# A nanobody against a halobacterial output domain

The nanobody covered a surface of helix, strand and loop on a halobacterial output domain-containing protein from Planctomycetia, where aromatic and aliphatic side chains lay among acidic ones. All structures and binding outcomes described here were computed, not measured.

Target sequence: MTEPYDTPDQDAAPEILEAHWELEQVFQLFDDLSQGANVQHVQVRTASGGRAQDQSVTLLEAKELLKNGDARAIQIRYTFEAQDWCDTLMVKSDEVHIIRTRV

Starting nanobody: EVQLVESGGRLVRTGGSLRLSCAASGDISSINVMGWFRQAPGKEREVVAEILVKSGSTWHADFVKGRFTISRDNAKNTVYLQMNSLKPEDTAVYYCAARRSLLNSPSYDHWGQGTQVTVSS

The two are predicted to dock like this:
Amino acid sequence: MTEPYDTPDQDAAPEILEAHWELEQVFQLFDDLSQGANVQHVQVRTASGGRAQDQSVTLLEAKELLKNGDARAIQIRYTFEAQDWCDTLMVKSDEVHIIRTRV
Amino acid sequence: EVQLVESGGRLVRTGGSLRLSCAASGDISSINVMGWFRQAPGKEREVVAEILVKSGSTWHADFVKGRFTISRDNAKNTVYLQMNSLKPEDTAVYYCAARRSLLNSPSYDHWGQGTQVTVSS
Repeated sequence: MTEPYDTPDQDAAPEILEAHWELEQVFQLFDDLSQGANVQHVQVRTASGGRAQDQSVTLLEAKELLKNGDARAIQIRYTFEAQDWCDTLMVKSDEVHIIRTRV
Repeated sequence: EVQLVESGGRLVRTGGSLRLSCAASGDISSINVMGWFRQAPGKEREVVAEILVKSGSTWHADFVKGRFTISRDNAKNTVYLQMNSLKPEDTAVYYCAARRSLLNSPSYDHWGQGTQVTVSS
């Protein structure tokens, strides 16, 4: 099976980021997104109500849910500098596991 | 203002090792990402590695994976690039760069002067 794709130019941003961030960095991410990105879709999974539900929300609503301790996961699809990204945030008590992929 | 000062570039033999340093000073509290870039003569600048300076998470380009390692010393506000198993194609000016934004961008806010690495046979 051949690998047919062209590798992105060497000036492209990393294709995958995986990290554990402090909540303060995640709040800064929300601010960065609101100031500099075209946010296309935000989806939140909450634990309230006893079953996991993925719910489409605004960026601000997701930030507030995170502040209140109500978000278990957040996915943000956005365009920044002509590239499409997806940030997936898996929320722990005082840190967040972030995975960023290029779409 | 943020200032970045690279050091450590020199001539080394193929297969050799070298460590580059980048000391950050000035108004650095807002810097979230630092990276190493390189530019060979006649080529476009390319990203080598990045580090989120507050969490320590790293990324390395495929062409250096297993050979180069980015690291940090937050007490000294210094980022390093350990370069092992050097090849002639690693010859380039290496630049340290920093950005405030947590969004992934090839555009960095601050750049060092560059340090020349030359790998000979």

Numbering is sequential along each chain and follows no antibody scheme. The binder's second complementarity-determining region (CDR2) lay against target Pro14 and Trp21, while its third (CDR3) reached from the helix bearing target Leu29, Asp32 and Leu33 to Tyr78, Phe80 and Trp85. Each round was built on and compared with the best design so far, called the template.

## CDR2 and the target's N-terminal stretch

In round 1, the binder replacement Glu50Met made predicted binding stronger. Glutamate had rested against target Pro14; methionine kept that contact and added Glu15, plausibly because a neutral chain was easier to place beside an acid. Target Glu81 meanwhile exchanged a hydrogen bond with binder Ser105 for contact with Pro106. Met50 entered the template.

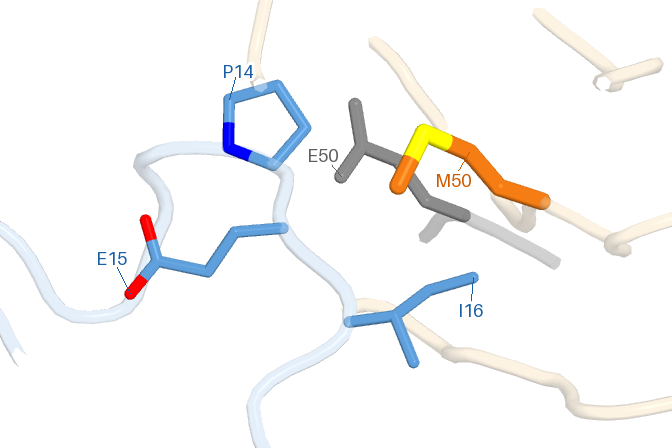
Glu50Met, with the old side chain gray, the new one orange, and target Pro14, Glu15 and Ile16 blue. In every panel, a dashed line is a polar contact in that particular model; the discussion ignores those that don't recur across predictions.

Ser57Tyr, in round 2, left predicted binding about the same and was not kept. Serine had only grazed target Ala19, His20 and Trp21, whereas tyrosine lay against Leu17 and hydrogen-bonded to the Ile16 backbone. Binder Leu102 lost contact with target Gln25, which may have offset these additions.

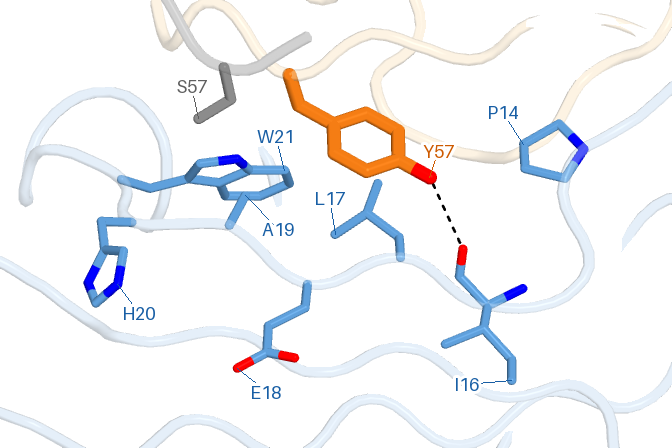
Ser57Tyr beside target Ile16, Leu17, Ala19, His20 and Trp21.

## CDR3 and its surroundings

Round 3 introduced Leu102Arg, which was predicted to bind far worse. Leucine had nestled among target Trp21, Gln25, Gln28 and Leu29, its backbone hydrogen-bonded to target Asp32 and Arg100. The variant could not be placed reliably. A long, charged side chain probably suited this partly nonpolar site poorly.

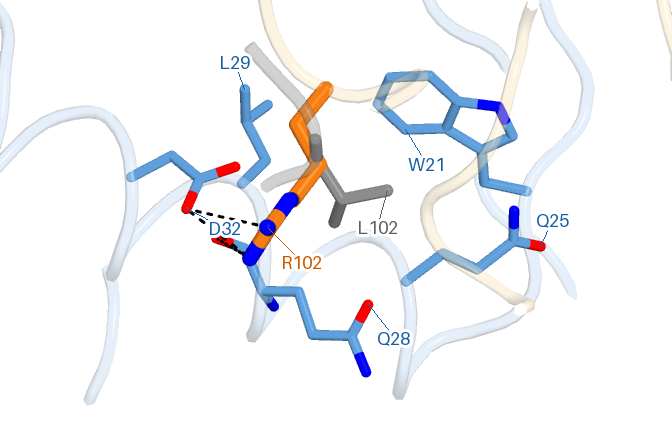
Leu102Arg among target Trp21, Gln25, Gln28, Leu29 and Asp32.

With Ser105Thr in round 4, the modelled interaction was essentially unchanged, and the template stood. Threonine retained serine's contact with target Phe80 and hydrogen-bonded to Glu81, while binder Pro106 lost its contact with that glutamate. Either small hydroxyl side chain seemed acceptable.

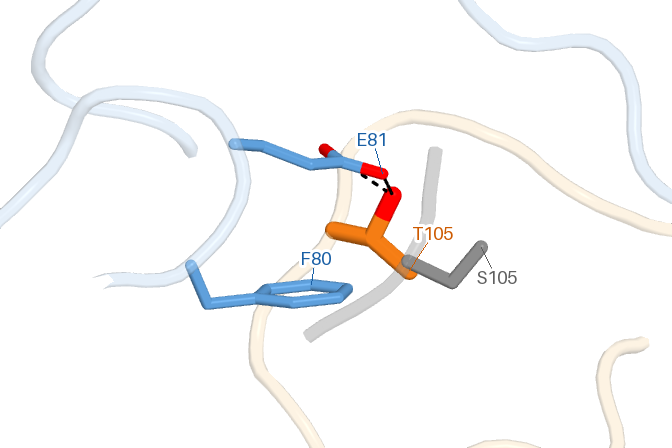
Ser105Thr beside target Phe80 and Glu81.

The binder's Arg100Asn replacement in round 5 also performed like the template in silico and was set aside. Both side chains merely brushed target Gln28 and Asp32, suggesting that the positive charge had contributed little. Binder Leu102 again lost contact with target Gln25.

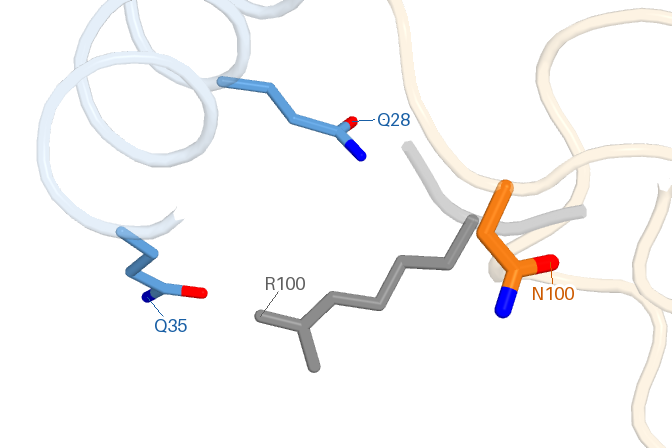
Binder Arg100Asn near target Gln28 and Gln35.

Round 6 combined Trp59Pro and Ser101Thr, with no appreciable change in predicted binding. Tryptophan had covered target Pro14 and Ile16; proline met Leu17 instead as the nanobody shifted, and binder Ser105 regained its hydrogen bond to target Glu81. Position 101 remained at the fringe of target Asp32. The large ring appeared dispensable in this pairing, but neither replacement was retained.

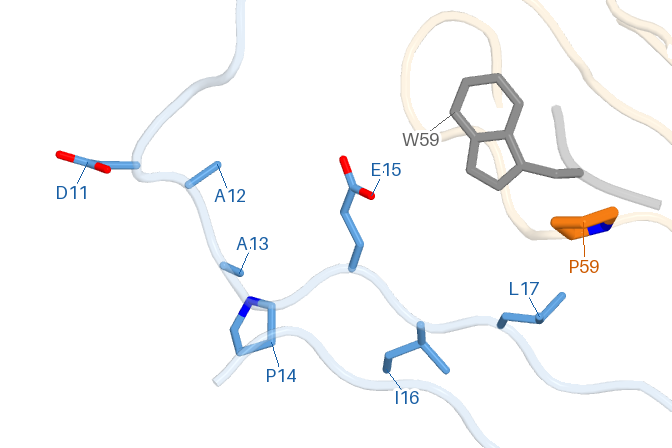
Trp59Pro along the target stretch from Asp11 to Leu17.

In round 7, Leu103Ile made predicted binding much weaker. Leucine had contacted target Asp32, Leu33 and Phe80, and isoleucine kept only the latter two. The decline came despite a new salt bridge from binder Arg100 to target Asp32 and a hydrogen bond from binder Asn104 to the target Ile16 backbone. Since the two side chains are isomers, the site probably discriminated by shape, disfavoring a branch close to the backbone.

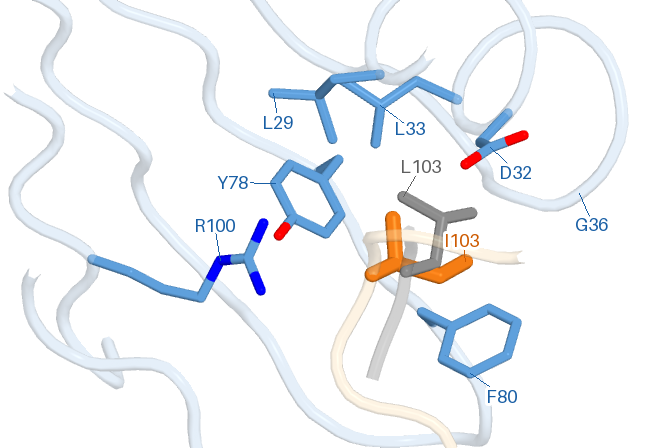
Leu103Ile among target Asp32, Leu33, Tyr78 and Phe80.

Leu103Glu followed in round 8 and underperformed badly in silico. No dependable binding geometry emerged. In leucine's place, a carboxylate would have faced nonpolar target Leu33 and Phe80 and the like charge of Asp32, both likely penalties.

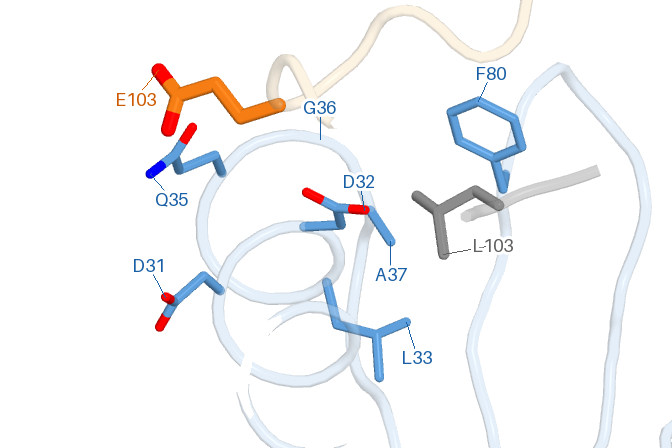
Leu103Glu, superimposed on the template's pose, with target Asp32, Leu33 and Phe80.

## CDR2 along the strand, and the edge of CDR3

Round 9 paired Ser57Lys with Ser101Asn, and the modelled interaction became far weaker. The variant had no well-defined pose, although the serines had made only glancing contacts, the first with target Ala19 through Trp21 and the second with Asp32. Those contacts did not explain the loss, and neither replacement could be singled out.

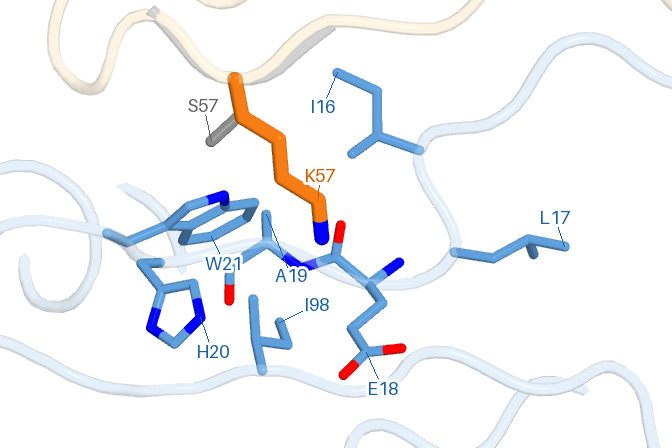
Ser57Lys, overlaid on the template's pose, near target Ala19, His20 and Trp21.

The round 10 variant, Met50Arg with Ser57Leu, was predicted to bind much worse. Its placement was uncertain. Arginine may have disturbed methionine's fit against target Pro14 and Glu15, or leucine may have suited the neighboring strand less well than serine. The template still carried Glu50Met alone.

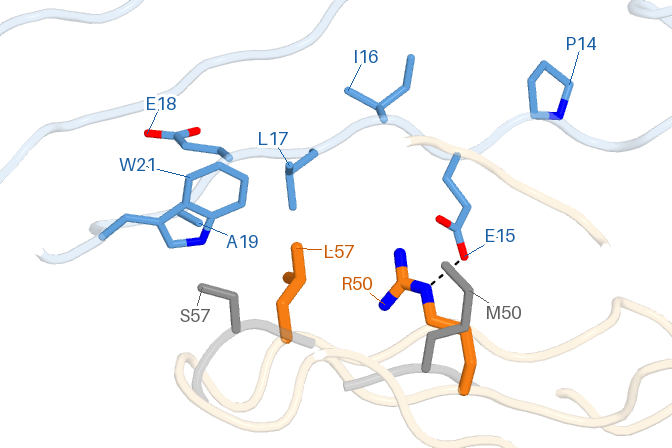
Met50Arg and Ser57Leu with target Pro14, Glu15, Ala19 and Trp21.

In round 11, Ser57Asp with Ser101Thr outperformed the template in silico, and both were carried forward. Where serine had scarcely reached the strand, aspartate lay against target Ala19 and hydrogen-bonded to the His20 backbone; Thr101 still only skimmed target Asp32. Binder Ser105 recovered its bond to target Glu81, while Leu102 and Pro106 lost contact with target Gln25 and Glu81, respectively. Carboxylates readily accept backbone hydrogen bonds, offering one possible explanation, but aspartate was not tested alone.

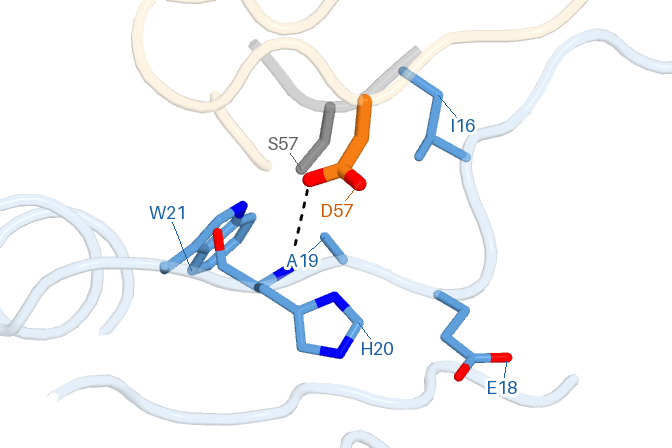
Ser57Asp beside target Ala19, His20 and Trp21.

## The aromatic surfaces around target Trp21 and Phe80

Leu52Lys and Thr101Ala, in round 12, left predicted binding far weaker. No reliable complex was obtained. Leu52 had rested on target Ile16 and Trp21, where burying a charge would presumably be costly, although removing threonine's hydroxyl near target Asp32 may also have mattered.

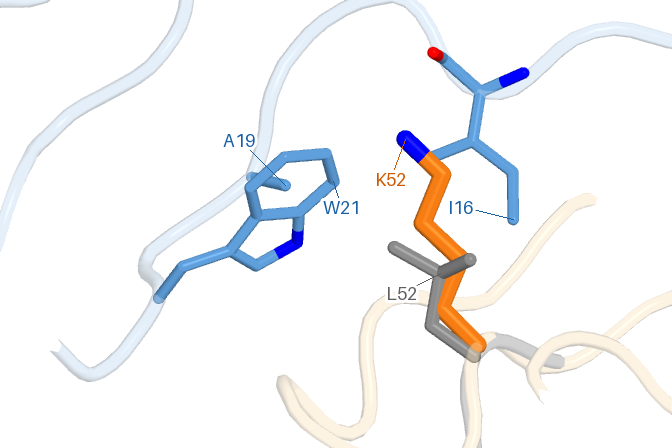
Leu52Lys, placed in the template's pose, with target Ile16, Ala19 and Trp21.

Round 13 joined Leu103Val to Asn104Met, and the pair greatly underperformed in silico. In the template, Leu103 had touched target Asp32, Leu33, Tyr78 and Phe80, while Asn104 contacted Trp85 and hydrogen-bonded to Glu15. The variant's pose was unresolved. Valine's shorter reach and the loss of asparagine's amide were both plausible causes.

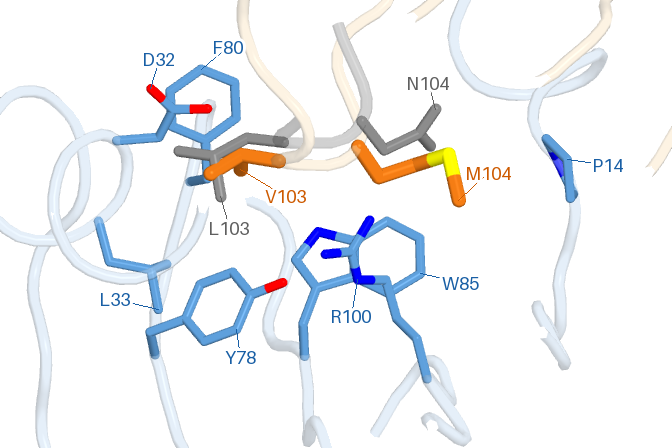
Leu103Val and Asn104Met among target Leu33, Tyr78, Phe80 and Trp85.

With Asn32Tyr in CDR1 and Leu52Val, the modelled interaction grew much weaker in round 14. Asparagine had grazed target Gln28 and leucine had spanned Ile16 and Trp21, but neither successor held a stable contact. The nanobody shifted, parting its Asp57 from target Ala19, and new hydrogen bonds from binder Thr101 to target Asp32 and from Asn104 to the target Ile16 backbone did not compensate. Valine may have been too short, though the tyrosine's effect could not be separated.

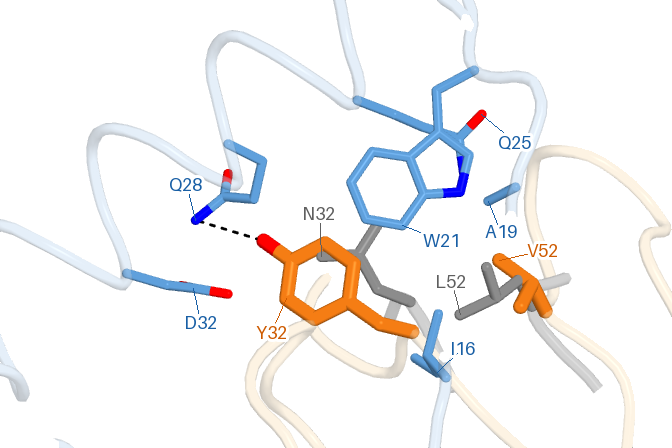
Leu52Val and Asn32Tyr with target Ile16, Trp21 and Gln28.

Round 15 brought Leu102Phe and Leu103Asn, a combination predicted to bind far worse. It gave no trustworthy pose. The leucines had together covered the surface from target Trp21 across the helix to Phe80; a rigid ring may have crowded one site, or a polar amide may have matched the other poorly.

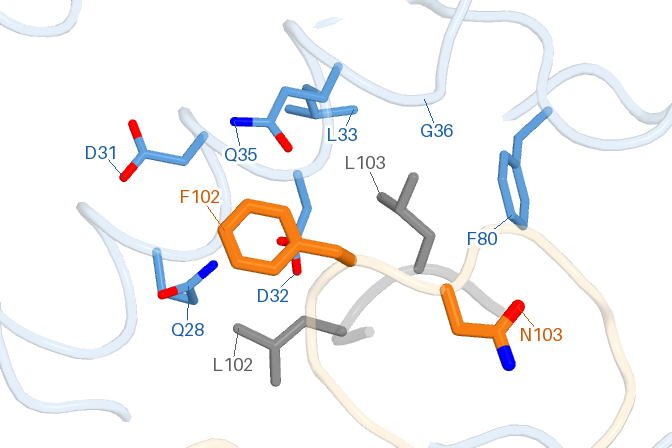
Leu102Phe and Leu103Asn, laid onto the template's pose, near target Gln28, Asp32, Leu33 and Phe80.

## The strand edge at target Ala19 and His20

Asp57Glu, in round 16, strengthened predicted binding and joined the template. Glutamate preserved the contact with target Ala19 and the hydrogen bond to the His20 backbone. Binder Ser55 gained a hydrogen bond to target Trp21, and binder Asn104 now touched and hydrogen-bonded to target Arg100. The extra methylene may have let the loops settle while the carboxylate held the strand.

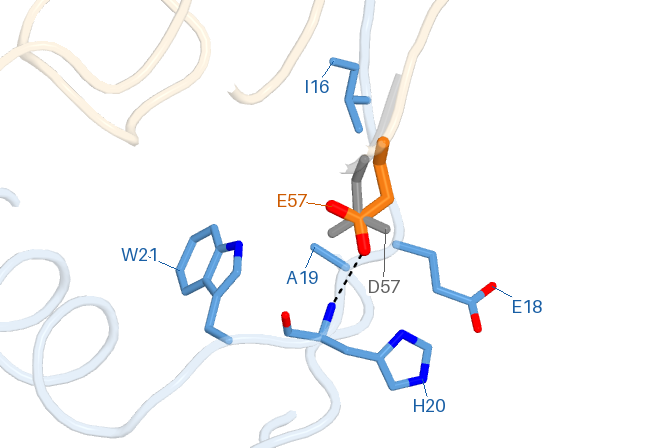
Asp57Glu beside target Ala19, His20 and Trp21.

In round 17, Lys54Tyr with Glu57Asn made the modelled interaction far weaker. Tyrosine, like lysine, lay against target Gln25, which binder Leu102 now also reached. Asparagine kept target Ala19 but lost the His20 bond, and the Ser55 and Asn104 contacts gained in round 16 disappeared. This was consistent with a role for the carboxylate, although Lys54Tyr may have contributed.

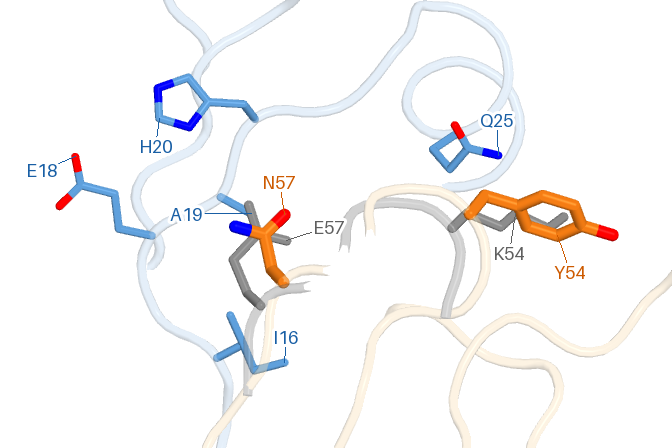
Glu57Asn and Lys54Tyr with target Ala19, His20 and Gln25.

## The interface as a whole

The best design came from round 16 and carried Glu50Met, Ser57Glu and Ser101Thr. It was predicted to bind far better than the starting nanobody, with a confidently modelled interface.

Its sequence: EVQLVESGGRLVRTGGSLRLSCAASGDISSINVMGWFRQAPGKEREVVAMILVKSGETWHADFVKGRFTISRDNAKNTVYLQMNSLKPEDTAVYYCAARRTLLNSPSYDHWGQGTQVTVSS

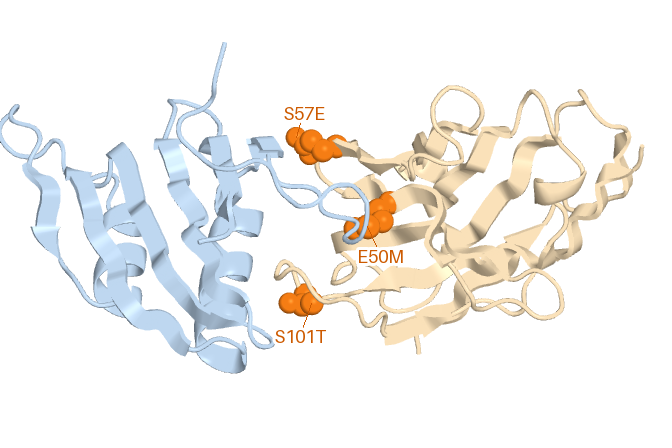
The final complex, with the target pale blue, the binder pale orange and the side chains that differ from the start as orange spheres.

The predictions favored a binder with leucines at 102 and 103, set between the target's helix and aromatic residues, and probably another at 52 against target Ile16 and Trp21. Around these, they preferred methionine to glutamate at 50, by target Pro14, and an acid at 57, ideally glutamate, reaching the target His20 backbone. Binder Ser55, Asn104 and Ser105 supplied further hydrogen bonds, and positions 59, 100, 101 and 105 tolerated some change. The predictions argued against charge at 102 or 103, against even an isomeric change at 103 and, on the evidence of paired replacements only, against shortening or charging Leu52.